The target was the DUF6916 domain-containing protein from Paenibacillus.

Target sequence: MTEVQAYKNAVNGKFQVLGVEPLLELELVNVEDRGVSGGYESFTLVFRGPQTPFIPQQTIVLRHADLEDEAMLVVPIGQDASGYKYEAVFNRLAQL

Starting antibody Fv, numbered sequentially along each chain: VH: QVHLQQSGAELMKPGASVKISCKATGYSFTNAPMEWVKQRPGHGLEWLGEINAYFDITHYNEKFKGKATFTTDTSSNTAYMQLSSLTSEDSAVYYCSRESYVGPLDYWGQGTSVTVSS VL: DIVMTQATPSIPVTPGESVSISCRSNKSLVDDDGDTNLYWFLQRPGQSPRLLIFRVSNRLSGVPDRFSGSGSGTAFTLRISRVEAADVGIYFCLQADGVYLTFGAGTKLELK

Backbone model:
Amino acid sequence: MTEVQAYKNAVNGKFQVLGVEPLLELELVNVEDRGVSGGYESFTLVFRGPQTPFIPQQTIVLRHADLEDEAMLVVPIGQDASGYKYEAVFNRLAQL
Amino acid sequence: QVHLQQSGAELMKPGASVKISCKATGYSFTNAPMEWVKQRPGHGLEWLGEINAYFDITHYNEKFKGKATFTTDTSSNTAYMQLSSLTSEDSAVYYCSRESYVGPLDYWGQGTSVTVSS
Amino acid sequence: DIVMTQATPSIPVTPGESVSISCRSNKSLVDDDGDTNLYWFLQRPGQSPRLLIFRVSNRLSGVPDRFSGSGSGTAFTLRISRVEAADVGIYFCLQADGVYLTFGAGTKLELK
């Protein structure tokens, strides 16, 4: 299980979408860390992707060079002139 | 098997409005934006804009703002483009088109000819 | 605004010849990720446009290897070796850096 700090350290890093050709990458642009409440850790990863393709809401596996591969439900949250924004929300039991 | 089927040719009077349909099969059109392209003889291809039905967001080429209006009907998987206040400059073939994984405008409708006569 | 220029409107060719089609932009097409969003299309007579080359040099599946794209920044070339009758039509370049798309005016390839 990847620690939230490892994602914070990977901000501005490229994450490869596995299982697609040619190479598709998303850039991690923000980690919204809400900390621990009620024994649950909550944080959101915000990614930027290209104008093509649009990624509809789905689970994808993301790879970063310094992290273990992680399956994430990505949800499109916006579009601007450079491409799309996506979020992946984590709500998980906190580790002590 | 993405397929885009457009409505048939239209012969119109100046000042009228026309609505062109583009029915998508082989995918849900909320999964990719739909593009509209104009082709006049001797003028090449012009991008009119796109509609992303997932966000309910449209982007228009400024040249065609107020001329073209994009709408969708998700229950029929159909995109529409309306052209208003028709003039001879609007006589063209109009295409709907969809991106593929590798690039924009990979899938094309067959085109809809609009002719504006005097 | 990005302007795409194809300076040559028509190129007559003999089957078996090689030909190059040029496309230029007034601004770099390299995006923030280092990708160059330049695409090539063919429109055969009576048909819808067909995507041939994505991101400068990558052929779509089913496009013969006698088609090759090259270039960088603002200047791009589509080369067709050993031209065949099926290659006739109008070739368009397209910039797709962002949501707004801009076509070149097209270069018609015709048999002489």

All structures and mutational effects described here were computed, not measured.

## Variant 1

Binding to the target, given heavy-chain N31D + heavy-chain Y101F + light-chain G34D, was predicted to drop sharply. In the parent, heavy-chain Asn31 had rested on target Pro56 and heavy-chain Tyr101 on target Pro53, while light-chain Gly34 made no stable contact. The variant could not be placed reliably, so the effects of two added carboxylates and a lost hydroxyl could not be separated.

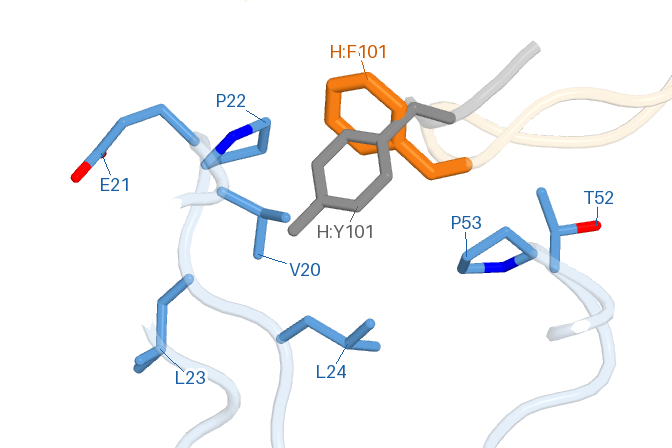
Heavy-chain Y101F overlaid on the parent's pose near target Pro22 and Pro53, with the old side chain gray, the new one orange and target residues blue. Throughout, dashed lines are the polar contacts of just the one model drawn; the discussion ignores those that don't recur across predictions.

## Variant 2

Light-chain A96R+V99I left the binder with tighter predicted binding. In CDR-L3, Ala96 had made no lasting contact, whereas Arg96 lay against target Gln51 and hydrogen-bonded to target Thr52. Light-chain Val99 had only grazed target Gln51 and Gln79, and the larger Ile99 packed against Gln79. Extra reach plausibly helped at both positions, though their shares were unknown. This variant became the parent.

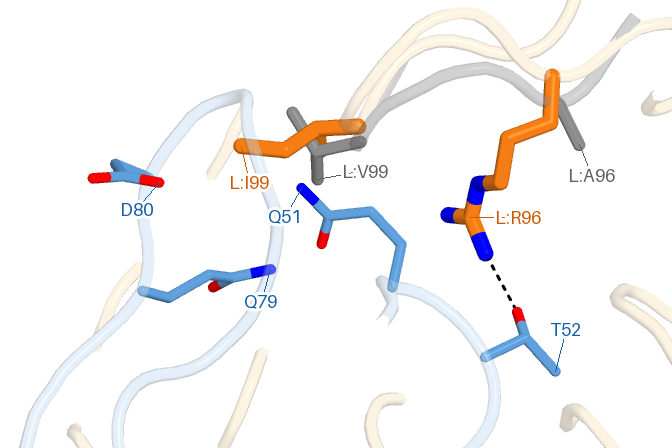
Light-chain A96R+V99I with target Gln51, Thr52, Gln79 and Asp80.

## Variant 3

For binding to the target, heavy-chain S100T was predicted to be detrimental. Ser100 in CDR-H3 had brushed target Thr52, and threonine brushed both Thr52 and Pro53. Such faint contacts did not explain the decline, and the mutation was not kept.

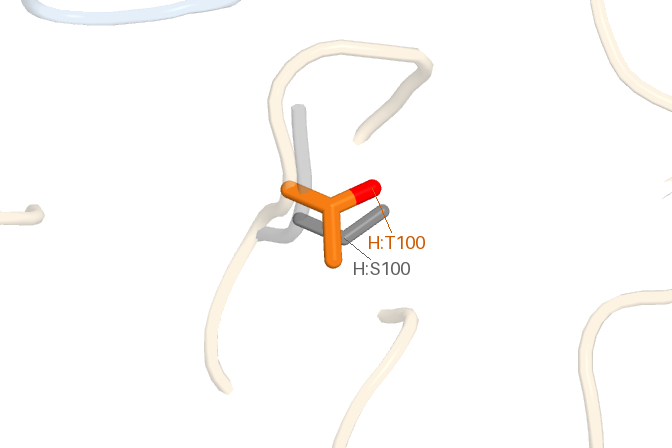
Heavy-chain S100T, with no target residue near enough to be drawn.

## Variant 4

With heavy-chain Y54G, predicted binding fell steeply. The Tyr54 ring in CDR-H2 had packed against target Phe54 and Pro76, and without it the model found no dependable pose. Glycine probably left that nonpolar surface uncovered and may also have loosened the loop. The parent was retained.

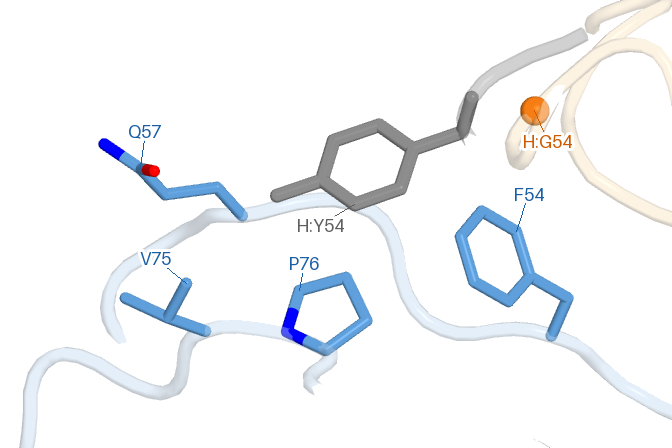
Heavy-chain Y54G near target Phe54, Gln57 and Pro76.

## Variant 5

Heavy-chain N31H + heavy-chain P33Y + light-chain F54W was expected to leave the binder holding the target far less tightly. Heavy-chain Asn31 and Pro33 had touched target Pro56 and Phe54 respectively, and light-chain framework residue Phe54 had touched target Pro22. Each replacement was bulkier at a position already in contact, which suggested crowding, but no reliable pose emerged to confirm it. None was kept.

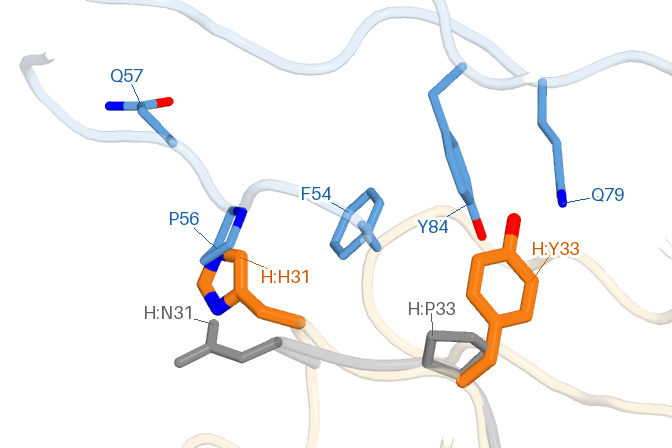
Heavy-chain N31H+P33Y overlaid on the parent's pose near target Phe54, Pro56 and Gln57.

## Variant 6

In the prediction, heavy-chain F55R + heavy-chain S100T + light-chain G98R was strongly detrimental to binding. Heavy-chain Phe55 had nestled among target Phe54, Pro76, Ile77, Gly78 and Tyr84, a largely nonpolar patch likely to suit a charge poorly. Heavy-chain Ser100 had skimmed target Thr52, and light-chain Gly98 had skimmed target Gln51 and Ala81. The variant's placement was uncertain, and S100T had already scored poorly alone, so neither arginine could be singled out. The parent stood.

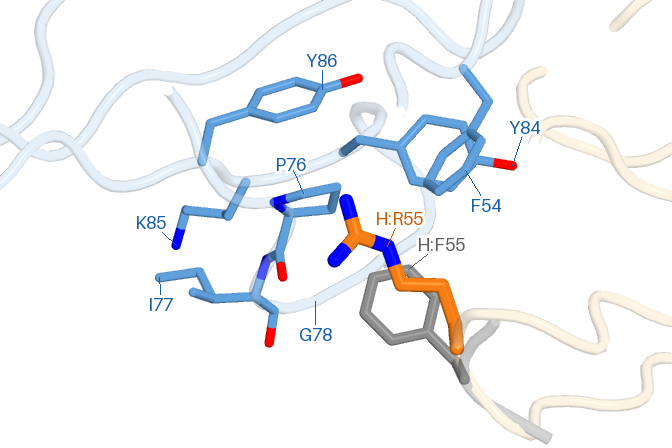
Heavy-chain F55R overlaid on the parent's pose among target Phe54, Pro76, Ile77, Gly78 and Tyr84.

## Variant 7

Computed binding, given heavy-chain G103D, dropped greatly. Gly103 in CDR-H3 had lain just within reach of target Thr52, and the aspartate variant yielded no trustworthy pose. A carboxylate may have been too large or too costly to shield from water there. Glycine was retained.

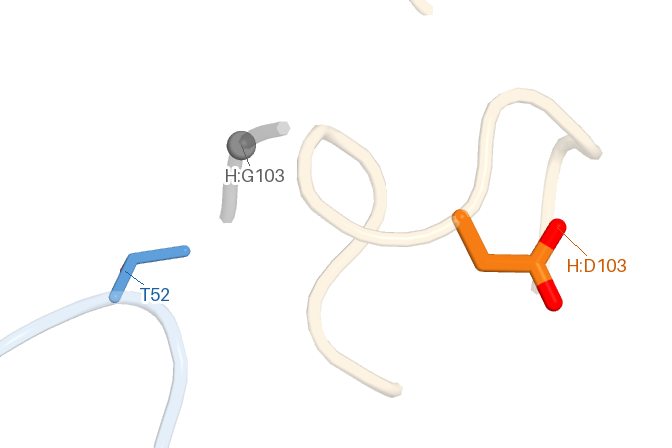
Heavy-chain G103D overlaid on the parent's pose beside target Thr52.

## Variant 8

Heavy-chain Y101F left the binder gripping the target more tightly in the prediction. In this parent, Tyr101 had packed against target Val20, Glu21, Pro22, Leu24 and Pro53 and hydrogen-bonded to the Pro22 backbone. Phenylalanine kept the packing and gave up the bond, so this mostly hydrophobic site seemed to value the ring more than its hydroxyl. The result also turned suspicion in variant 1 toward the aspartates. Y101F was carried forward.

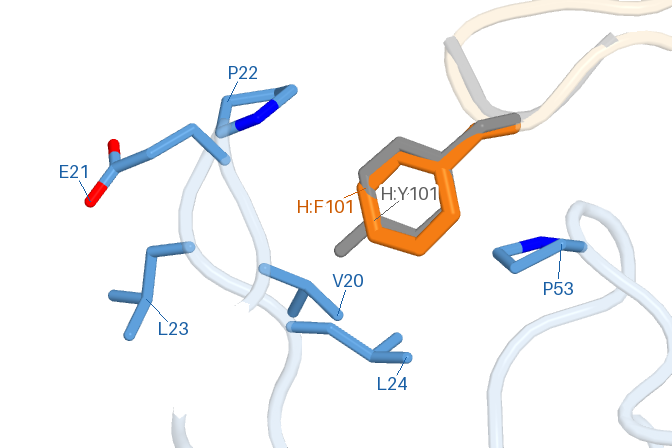
Heavy-chain Y101F with target Val20, Glu21, Pro22, Leu24 and Pro53.

## Variant 9

For modelled binding, heavy-chain F55Y was highly detrimental. Like phenylalanine, tyrosine contacted target Phe54, Pro76, Gly78 and Tyr84, but it lost Ile77 and added a hydrogen bond to the Gly78 backbone. Accommodating the hydroxyl probably cost more in fit and desolvation than the bond repaid. The mutation was discarded.

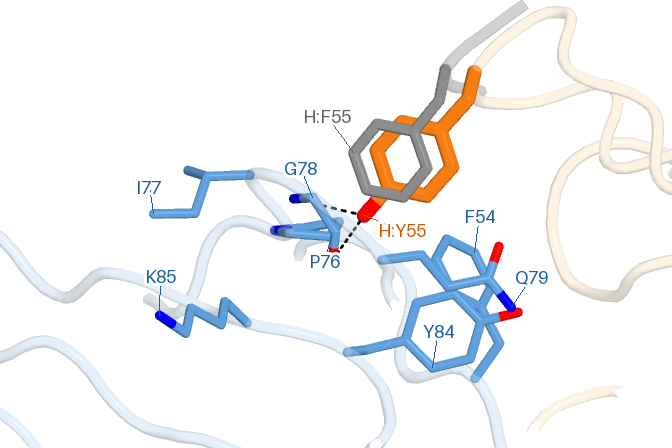
Heavy-chain F55Y with target Phe54, Pro76, Ile77, Gly78 and Tyr84.

## Variant 10

Binding with heavy-chain P33M+E50H was predicted to fall a long way. Pro33 in CDR-H1 had sat against target Phe54, and Glu50 in CDR-H2 had hydrogen-bonded to target Gln79. No credible pose remained. As in variant 5, the compact, rigid proline had given way to something larger, but again in company, leaving its role unresolved. The parent was unchanged.

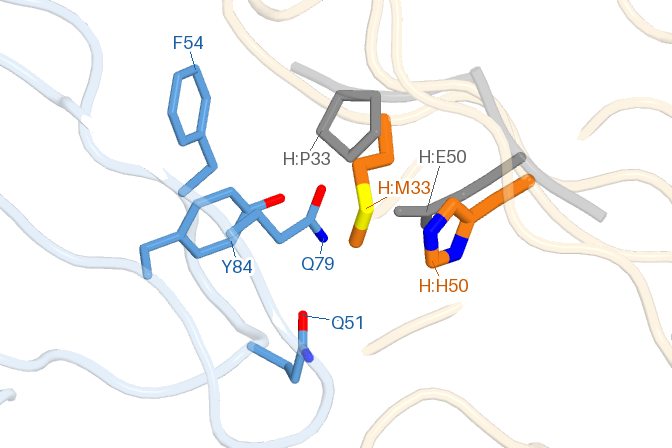
Heavy-chain P33M+E50H overlaid on the parent's pose near target Phe54 and Gln79.

## Variant 11

Heavy-chain F55L+E99Q+F101Y was predicted to leave binding about as tight as before. Heavy-chain Leu55 covered the same patch as phenylalanine, including target Ile77. Heavy-chain Gln99 lost the glutamate's hydrogen bond and packing with target Thr52, but kept Pro53 and the bond to the target's Phe54 backbone, and now packed on that residue too. Heavy-chain Tyr101 regained its bond to the target's Pro22 backbone.

Elsewhere, heavy-chain Asn52 met target Phe54, and heavy-chain Tyr54 hydrogen-bonded to target Gln57. Since F101Y undid an earlier gain, the other mutations may have compensated. The variant was not adopted.

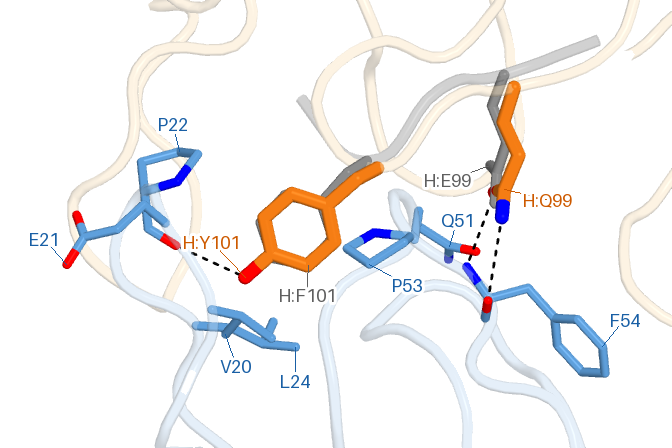
Heavy-chain E99Q+F101Y with target Pro22, Gln51, Pro53 and Phe54.

## Variant 12

For binding to the target, light-chain R96G was computed to be severely detrimental. It removed the side chain that lay on target Gln51 and hydrogen-bonded to target Thr52, and the pose became uncertain. This supported a role for arginine in variant 2, although the starting design had managed with alanine, so glycine's flexibility may have added to the loss. Arginine stayed.

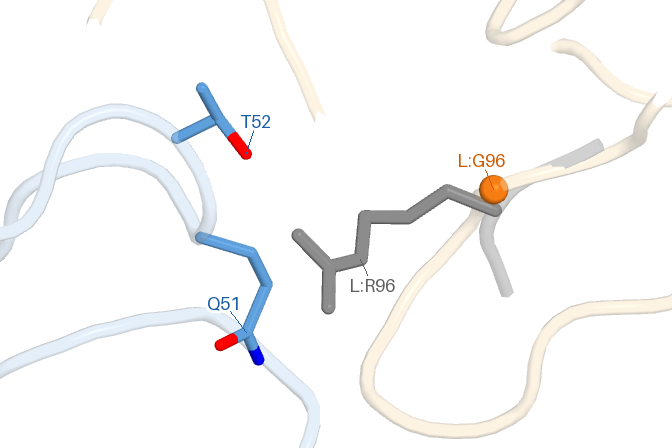
Light-chain R96G overlaid on the parent's pose beside target Gln51 and Thr52.

## Variant 13

Predicted binding, given heavy-chain N31D + heavy-chain F55L + light-chain I99V, dropped heavily. The mutations altered the parent's contacts with target Pro56, the patch around Pro76, and Gln79, respectively, and no convincing pose resulted. The leucine had been accommodated in variant 11 and the valine in the starting design. That made N31D, shared with variant 1, the likeliest suspect, though it was never tested alone. Nothing was kept.

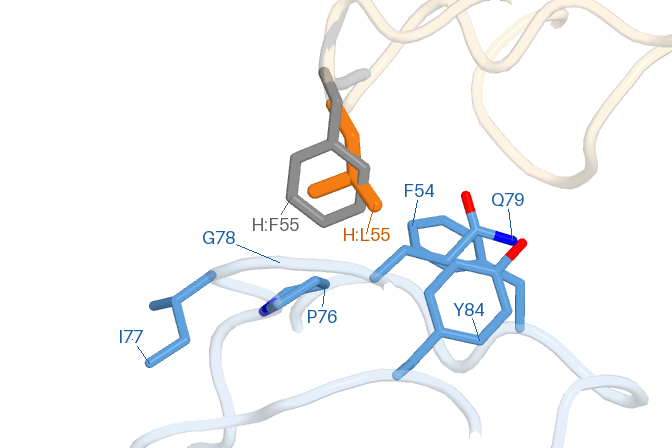
Heavy-chain F55L overlaid on the parent's pose near target Phe54, Pro76 and Tyr84.

## Variant 14

Heavy-chain G103K + heavy-chain P104R + light-chain F54I left the binder with much weaker expected binding. Heavy-chain Gly103 and Pro104 had both grazed target Thr52. Now Lys103 found no stable partner, Arg104 lay on target Pro22 and Pro53, and light-chain Ile54 lacked the phenylalanine's contact with Pro22.

The pose shifted, bringing heavy-chain Phe101 onto target Pro56 and Gln58 and letting heavy-chain Asn52 bond to target Tyr84. Heavy-chain Glu50 lost its bond to target Gln79, and heavy-chain Glu99 its packing on target Thr52 and Pro53. Two long, charged side chains may have displaced CDR-H3. The parent was retained.

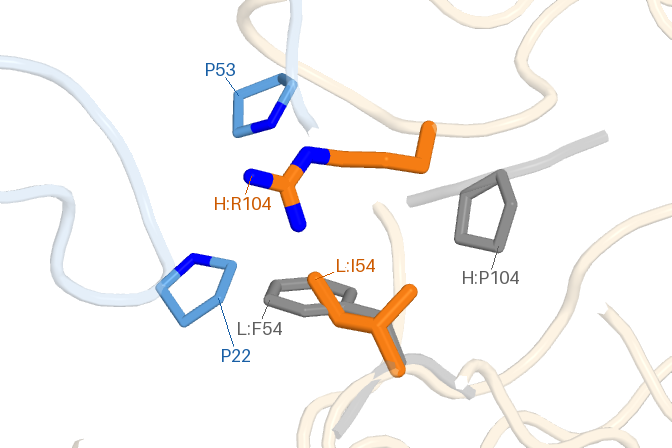
Heavy-chain P104R + light-chain F54I near target Pro22 and Pro53, with the parent overlaid on the new pose.

## Variant 15

For binding to the target, heavy-chain E50D+F55L+G103S was predicted to be beneficial. The shorter heavy-chain Asp50 gave up the bond to target Gln79, Leu55 preserved the phenylalanine's contacts, and Ser103, like glycine, only brushed target Thr52.

As in variant 11, which shared F55L, heavy-chain Asn52 met target Phe54 and heavy-chain Tyr54 bonded to target Gln57. Light-chain Arg55 gained a hydrogen bond to the target's Thr52 backbone, and light-chain Asp33 no longer sat near the like charge of target Glu27. Heavy-chain Glu99 lost its bond to target Thr52, and light-chain Phe54 left target Pro22. The gain may have come from this resettling, with no single mutation isolated. All three were kept.

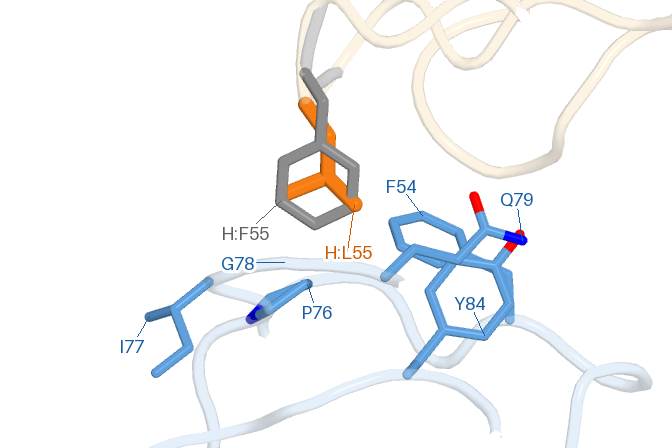
Heavy-chain F55L with target Phe54, Pro76, Ile77, Gly78 and Tyr84.

## What the predictions favored

Variant 15 was the best design, with a confidently modelled interface and far better predicted binding than the start. It carried heavy-chain E50D+F55L+Y101F+G103S and light-chain A96R+V99I.

Final sequence: VH: QVHLQQSGAELMKPGASVKISCKATGYSFTNAPMEWVKQRPGHGLEWLGDINAYLDITHYNEKFKGKATFTTDTSSNTAYMQLSSLTSEDSAVYYCSRESFVSPLDYWGQGTSVTVSS VL: DIVMTQATPSIPVTPGESVSISCRSNKSLVDDDGDTNLYWFLQRPGQSPRLLIFRVSNRLSGVPDRFSGSGSGTAFTLRISRVEAADVGIYFCLQRDGIYLTFGAGTKLELK

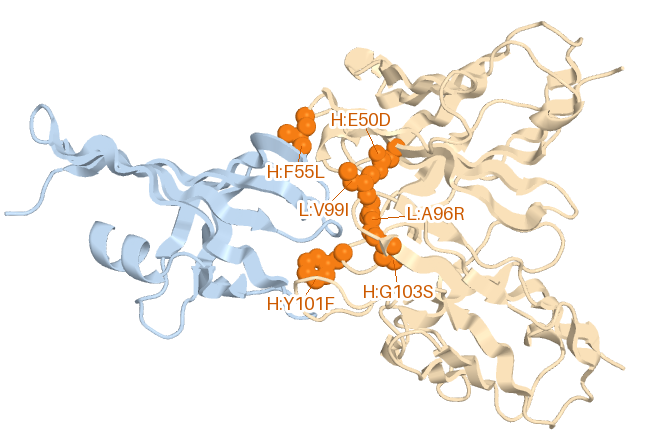
The final complex, with the target pale blue, the binder pale orange and side chains that differ from the start shown as orange spheres.

The predictions favored hydrophobic cover for two target patches. Around target Phe54 and Pro76, that meant tyrosine at heavy-chain 54 and leucine or phenylalanine at heavy-chain 55, with heavy-chain Pro33 alongside. Between target Val20 and Pro53, it meant phenylalanine at heavy-chain 101, with heavy-chain Val102 on target Pro22.

Polar contacts completed the interface. Light-chain Arg96 and Arg55 bonded to target Thr52, heavy-chain Glu99 bonded to the target's Phe54 backbone, and light-chain Asp33 formed salt bridges with target Lys14 and Arg48. Light-chain Ile99 finished against target Asp80.

The predictions argued against hydroxyls at heavy-chain 55 and 101 even when they made hydrogen bonds, glycine at heavy-chain 54 or light-chain 96, and threonine at heavy-chain 100. Heavy-chain 103 appeared to need a small, uncharged residue. Replacing heavy-chain Asn31 or Pro33 also looked best avoided, though that evidence came only from combined mutations.